# Redesigning a minibinder for a manganese transport regulator

The target was the manganese transport regulator from Deinococcus.

Target sequence: MRHQDLTPSTQDYLKHLLDLGEQVTPGRLAQHLQVKPPSVTGKLRHLQQQGLIQHTPYHTITLTETGRTLAQNIQRHHQLLTLYLHQVLGYSIEDAKREAETLEHHISEKLEDRLYALLGQPTEDLTGHPIQQRSSTP

Starting binder sequence: SSARRLRRLRRARRKVMRRLIRHLKRRLRERRRRNPDGDDPITAGIEAFIEFAEEELREDEEEERRARAAQ

In silico complex, binder last:
């Protein structure tokens, strides 16, 4: 399963679950996303049906191996796109982040490889965090 | 249907990619105006990226054409 086979909204949920890490409850996720809890509950059910998370009522949410791999690849797309838009194309940091959130859902691994090489194989993103390593895709 | 959803996602992707290519071509023209003699790595990198992005766009369009012909 490639990330492009998922809706942008689904991809965003996976990325945010990866960012939050451990001890993620539906309530914490709703707070983070600034949405109502019923919206999160419905999306979590969908994600579980697709095999991307594991969630039992009253327990924390965990990414499956498939869900984690997709989330990591999406995060890597975001990081490389924001670097490129800001450093090469001259977007402000805010505009680079906003545009990257659109573009990241649609680029392929091939195109990402070109970005990575073009940027000189960067090790850190704009905020100094390590660039997410790409995991094997199924 | 799943096929219809995938076609919509592919068209959205192509639209986003075409927008990116236009931005890159604009930036390339700007760099060449400011440094007409410049043969720097950034300009070469932008040129290479445009070529790769256009190739990927063509491949995606071809795949959709083949998928429609099979229906």
């Amino acid at each position: 399963m490639r990330h492009q086979d998922l809706t942008p909204s689904t991809q965003d949920y996976l990325k945010h679950l990866l960012d939050l890490g451990e001890q993620v409850t539906p309530g914490r996720l709703a707070q983070h996303l600034q949405v109502k809890p019923p919206s999160v509950t419905g999306k979590l059910r969908h994600l579980q049906q697709q095999g991307l998370i594991q969630h039992t009522p009253y327990h924390t949410i965990t990414l499956t191996e498939t869900g984690r791999t997709l989330a990591q690849n999406i995060q890597r797309h975001h990081q490389l796109l924001t670097l490129y838009l800001h450093q090469v194309l001259g977007y402000s940091i805010e505009d680079a982040k906003r545009e990257a959130e659109t573009l990241e859902h649609h680029i392929s691994e091939k195109l990402e490889d070109r970005l990575y090489a073009l940027l000189g194989q960067p090790t850190e993103d704009l905020t100094g965090h390590p660039i997410q390593q790409r995991s094997s895709t199924p | 249907s799943s096929a219809r959803r995938l076609r919509r996602l592919r068209r959205a992707r192509r639209k986003v990619m075409r927008r990116l290519i236009r931005h890159l071509k604009r930036r390339l023209r700007e760099r060449r105006r400011r440094n007409p003699d410049g043969d720097d790595p950034i300009t070469a990198g932008i040129e290479a990226f445009i070529e790769f992005a256009e190739e990927e766009l063509r491949e995606d369009e071809e795949e959709e054409r083949r998928a429609r012909a099979a229906q």

Every structure and outcome described here was predicted by a structural model, and none was verified by measurement.

## Design 1: L20H and I42R

The predicted grip on the target tightened greatly with L20H and I42R. The starting binder had no reliable placement, but now His20, on its first helix, hydrogen-bonded to target Tyr84 and rested against target Leu103. Arg42, on its second helix, lay against target Val88. Either substitution could have settled the pose, and both entered the running best.

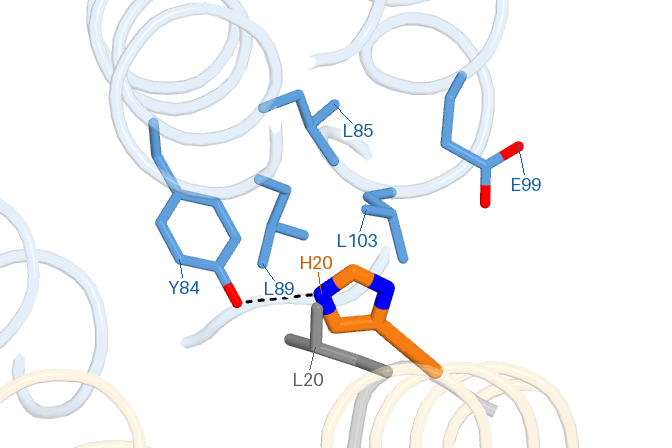
L20H near target Tyr84 and Leu103, with the old side chain gray, the new one orange and target residues blue. In every panel, a dashed line is a polar contact in that particular model; the description keeps to bonds found in a majority of the models.

## Design 2: H20I

In the presence of H20I, predicted binding appeared sharply diminished. The binder no longer found a convincing position. Isoleucine's side chain cannot hydrogen-bond to target Tyr84, which suggests that this site needed histidine's polar ring as well as its bulk. His20 stayed.

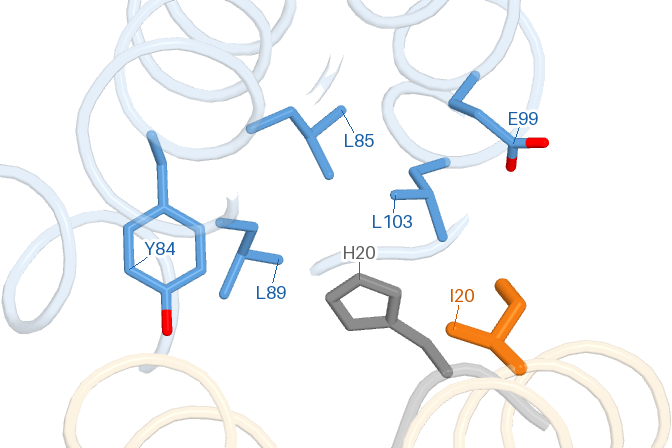
H20I among target Tyr84, Glu99 and Leu103.

## Design 3: V16K

The V16K variant was predicted to be a weaker binder than the running best. Lysine touched target His106, as valine had, but binder His23 lost contact with target Tyr91. A compact, nonpolar side chain may have suited the target's histidine ring better, and Val16 was retained.

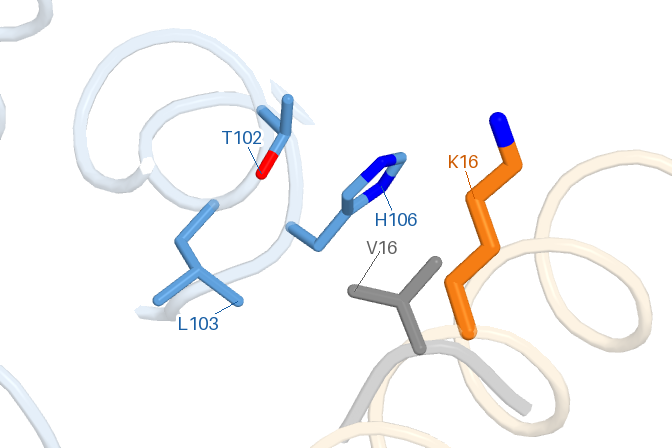
V16K beside target Thr102, Leu103 and His106.

## Design 4: L9Y and M17F

Together, L9Y and M17F reduced modelled binding. Binder position 9 still met target Thr7, while Phe17 pressed against target Leu103, His106, Ile107 and Leu111, which methionine had only grazed. Binder His20 also gained a hydrogen bond to target Glu99. These fuller contacts did not explain the decline, and the pair was dropped.

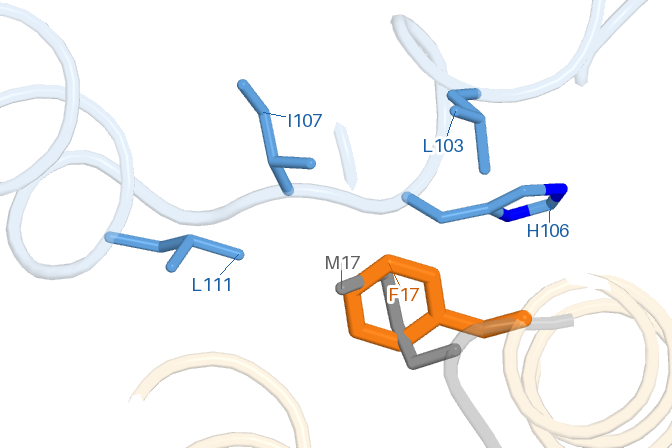
M17F with target Leu103, His106, Ile107 and Leu111.

## Design 5: A48E and F52Y

With A48E and F52Y in place, the model engaged the target better than before. Binder Tyr52 kept phenylalanine's contact with target Arg114 but left target Leu111, and binder Met17 settled against target His106. Neither alanine nor glutamate at position 48 had a lasting partner. A more polar, more negative surface may have suited the target's arginine, though neither substitution was tested alone. Both were carried forward.

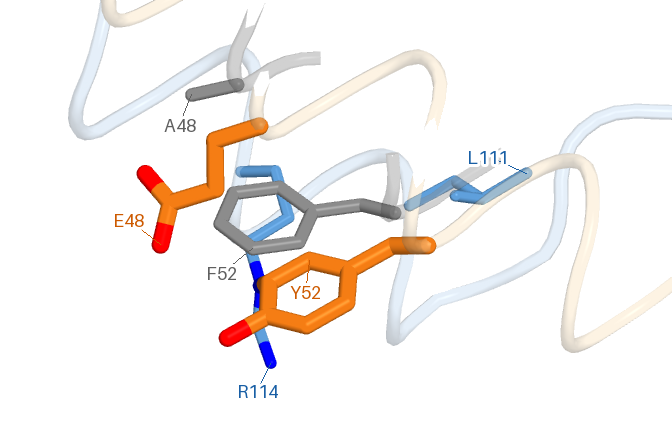
F52Y and A48E with target Leu111 and Arg114.

## Design 6: R31Y and F49K

The computed grip loosened drastically with R31Y and F49K, leaving no dependable pose. Binder Arg31 had only brushed target Val88, whereas Phe49 had nestled against target Leu111 and Leu115. Putting a charge against those leucines was plausibly the greater cost. Neither substitution was kept.

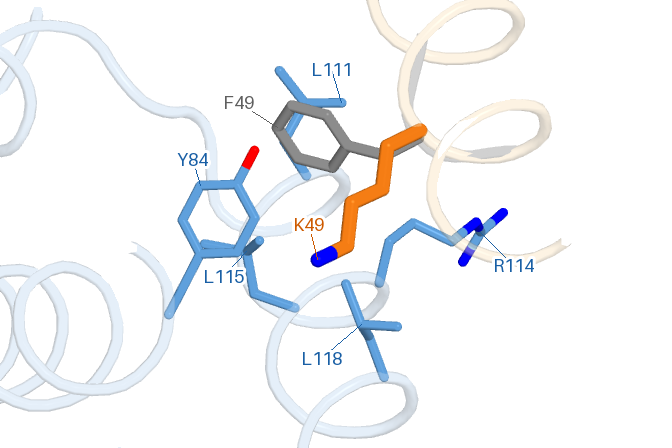
F49K laid onto the earlier design's pose, near target Leu111, Leu115 and Leu118.

## Design 7: R19N and I46M

Binding appeared diminished in the prediction for R19N and I46M. Neutral Asn19 gave up the binder's salt bridge to target Glu99, and Met46 reached only target Val88, where isoleucine had also met Leu89. Either loss could have mattered, and the running best stood.

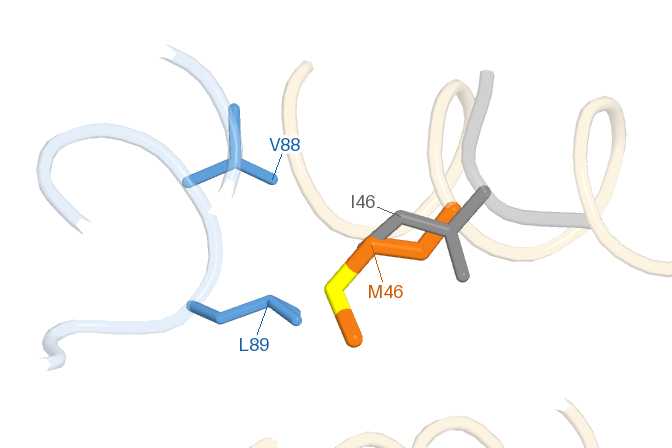
I46M beside target Val88 and Leu89.

## Design 8: L24Y and P41A

The L24Y and P41A variant was a far weaker predicted binder than the running best. Binder Leu24 had rested on target Leu89, but Tyr24 hydrogen-bonded to target Glu99 in a shifted pose. Ala41 lost proline's faint contact with target Leu118, and binder Ala53 left target Leu111. The larger, polar tyrosine may not have fitted leucine's place. The pair was discarded.

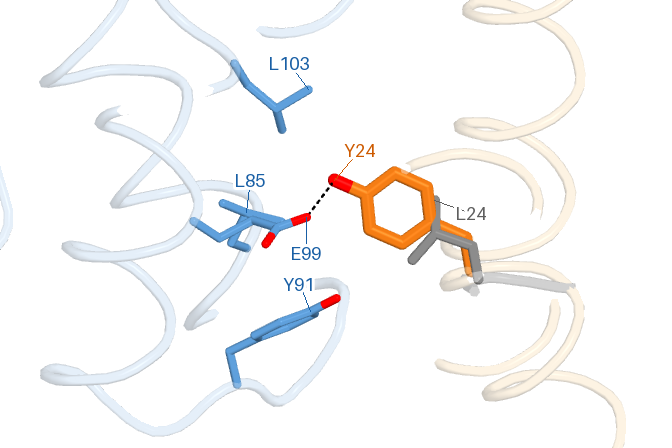
L24Y with the old binder laid onto the new pose, near target Tyr91, Glu99 and Leu103.

## Design 9: R13S

What R13S did to predicted binding was improve it. Binder Arg13 had lain against target Gln4 and His106, hydrogen-bonding to the latter's backbone. Ser13 gave up the glutamine but both touched and hydrogen-bonded to the histidine. A short side chain probably made this contact with less flexibility to sacrifice. Ser13 joined the running best.

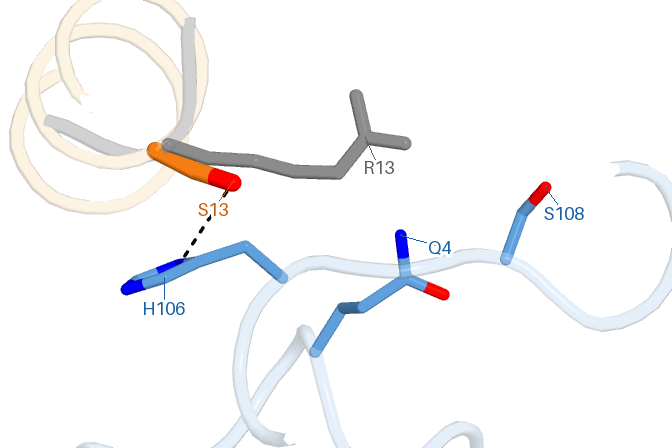
R13S near target Gln4, His106 and Ser108.

## Design 10: S13N and E56Q

With S13N and E56Q in place, modelled engagement was far worse. Binder Asn13 preserved serine's contacts with target His106. Binder Gln56 kept a hydrogen bond to target Ser108 and added backbone bonds there and at His106, but left target Leu111. Meanwhile, binder His20 separated from target Tyr84. The new bonds may have come at the expense of more valuable contacts, and neither substitution survived.

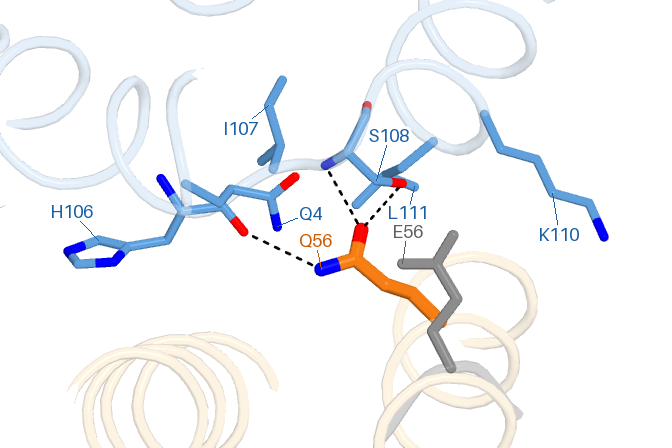
E56Q among target His106, Ser108 and Leu111.

## Design 11: H23M and R27M

The predicted grip tightened with H23M and R27M. Binder His23 had by now no consistent partner, while Met23 lightly brushed target Leu89 and Tyr91. Binder Arg27 had hydrogen-bonded to that leucine's backbone and touched the tyrosine, whereas Met27 leaned on the leucine. This hydrophobic patch seemed to prefer nonpolar neighbors, and the pair was adopted.

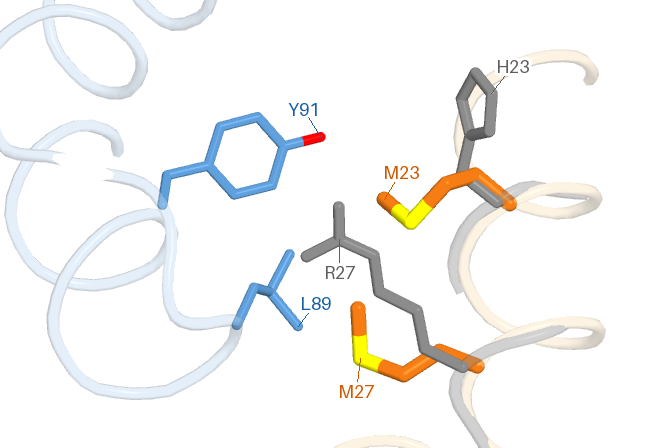
R27M and H23M beside target Leu89 and Tyr91.

## Design 12: S13H and M17Y

In the presence of S13H and M17Y, computed binding appeared greatly diminished. The binder could no longer be placed reliably. Its Ser13 had bonded to target His106, which its Met17 also skimmed, so two rings a helical turn apart may have crowded that spot. The running best was unchanged.

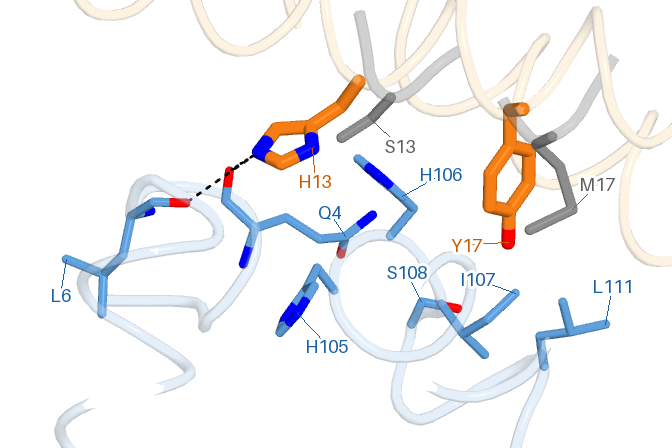
S13H and M17Y near target His106, Ile107 and Leu111.

## Design 13: L24F and E56Q

The L24F and E56Q variant was expected to bind more weakly than the running best. Binder Phe24 exchanged leucine's contact with target Leu89 for glancing ones with Leu85, Tyr91 and Leu103. Binder Gln56 again traded target Leu111 for backbone hydrogen bonds, and binder His20 again lost target Tyr84. That repetition cast suspicion on E56Q without isolating it. Both were set aside.

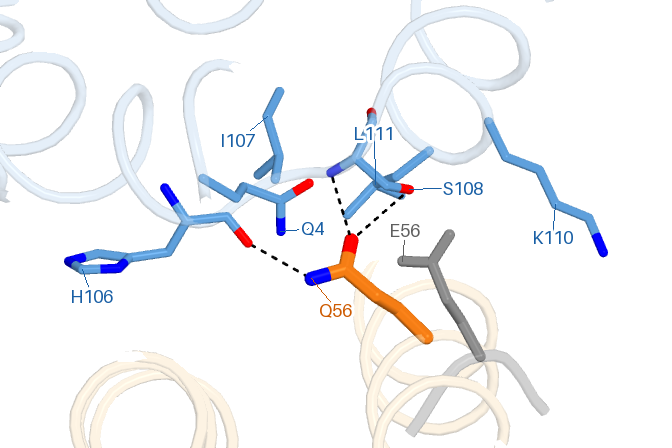
E56Q with target His106, Ile107, Ser108 and Leu111.

## Design 14: L6F and E56Y

The effect of L6F and E56Y was a large reduction in predicted binding. Binder Phe6 scarcely reached target Asp5, which leucine had rested against. Tyr56 touched target Ser108 and Leu111 but lacked glutamate's hydrogen bond. Salt bridges also vanished, from binder Arg10 to target Asp5 and from binder Glu48 to target Arg114. The rings may have disturbed the seating of both helices, and neither was retained.

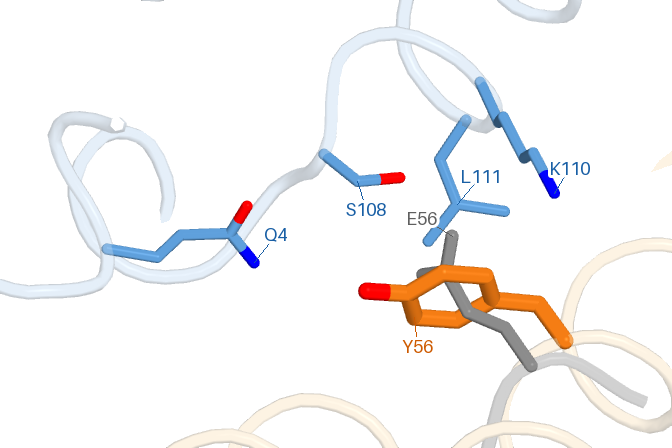
E56Y near target Ser108, Lys110 and Leu111.

## Design 15: Y52W and A53P

With Y52W and A53P in place, the target was engaged less well in the model. Binder Trp52 kept target Arg114 and added Leu111, which Pro53 touched as alanine had. However, binder His20 and Arg42 lost their hydrogen bonds to target Tyr84 and the Gln87 backbone, respectively. Proline lacks the backbone hydrogen that a helix relies on and may have distorted the binder's second helix. The pair was dropped.

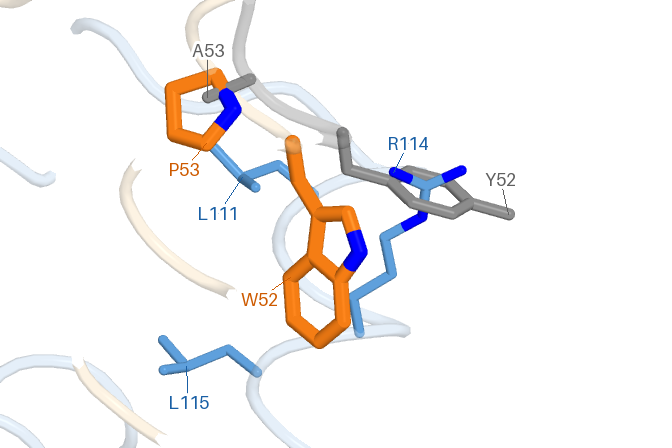
Y52W and A53P beside target Leu111, Arg114 and Leu115.

## Design 16: R10D and H20M

The modelled grip loosened severely with R10D and H20M, and no trustworthy pose remained. Binder Arg10, although close to the target's positive Arg2, had formed a salt bridge with target Asp5, which aspartate would tend to repel. Met20, like isoleucine earlier, was ill suited to replace histidine's hydrogen bond to target Tyr84. Both may have contributed, and neither was kept.

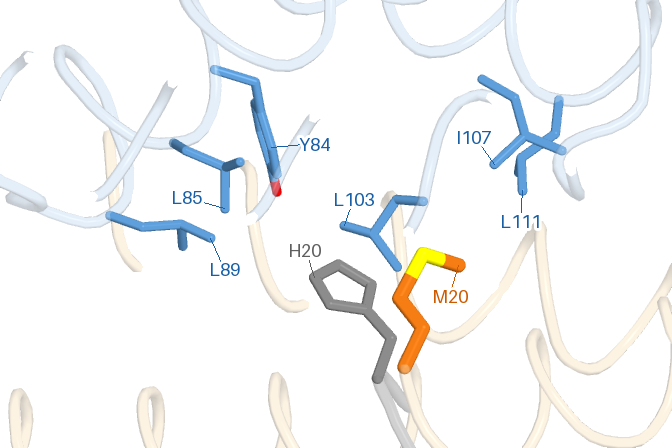
H20M among target Tyr84, Leu89 and Leu103.

## The final binder

The best overall was design 11, carrying R13S, L20H, H23M, R27M, I42R, A48E and F52Y. It had a confidently modelled interface and was predicted to bind far better than the starting design.

Final binder sequence: SSARRLRRLRRASRKVMRRHIRMLKRMLRERRRRNPDGDDPRTAGIEEFIEYAEEELREDEEEERRARAAQ

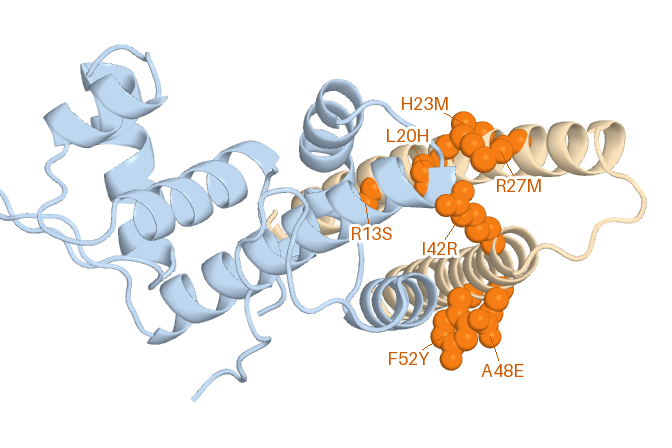
The whole final complex, with the target pale blue, the binder pale orange and side chains that differ from the start as orange spheres.

## What this target wants from a binder

On the binder's first helix, single substitutions gave the clearest evidence. The predictions favored histidine at 20 for target Tyr84 and Leu103, with a small, polar serine at 13 and a compact valine at 16 for target His106. Paired substitutions supported nonpolar, nonaromatic side chains at 23, 24 and 27 near target Leu89, and a positive charge at 10 opposite target Asp5.

On the second helix, the favored design placed hydrophobic Ile46 against target Val88, Phe49 against target Leu111 and Leu115, and small Ala53 against target Leu111. Around them, binder Arg42 bonded to the target's Gln87 backbone, binder Glu48 and Tyr52 met target Arg114, and binder Glu56 hydrogen-bonded to target Ser108.

The predictions disfavored nonpolar replacements at binder position 20 and lysine at 16. Less certainly, because each came with another substitution, they disfavored aromatic rings at 17 or 24, lysine at 49, proline at 53, and glutamine or tyrosine at 56. Extra contacts alone did not ensure better predicted binding, and every design that lost the link between binder His20 and target Tyr84 fared worse.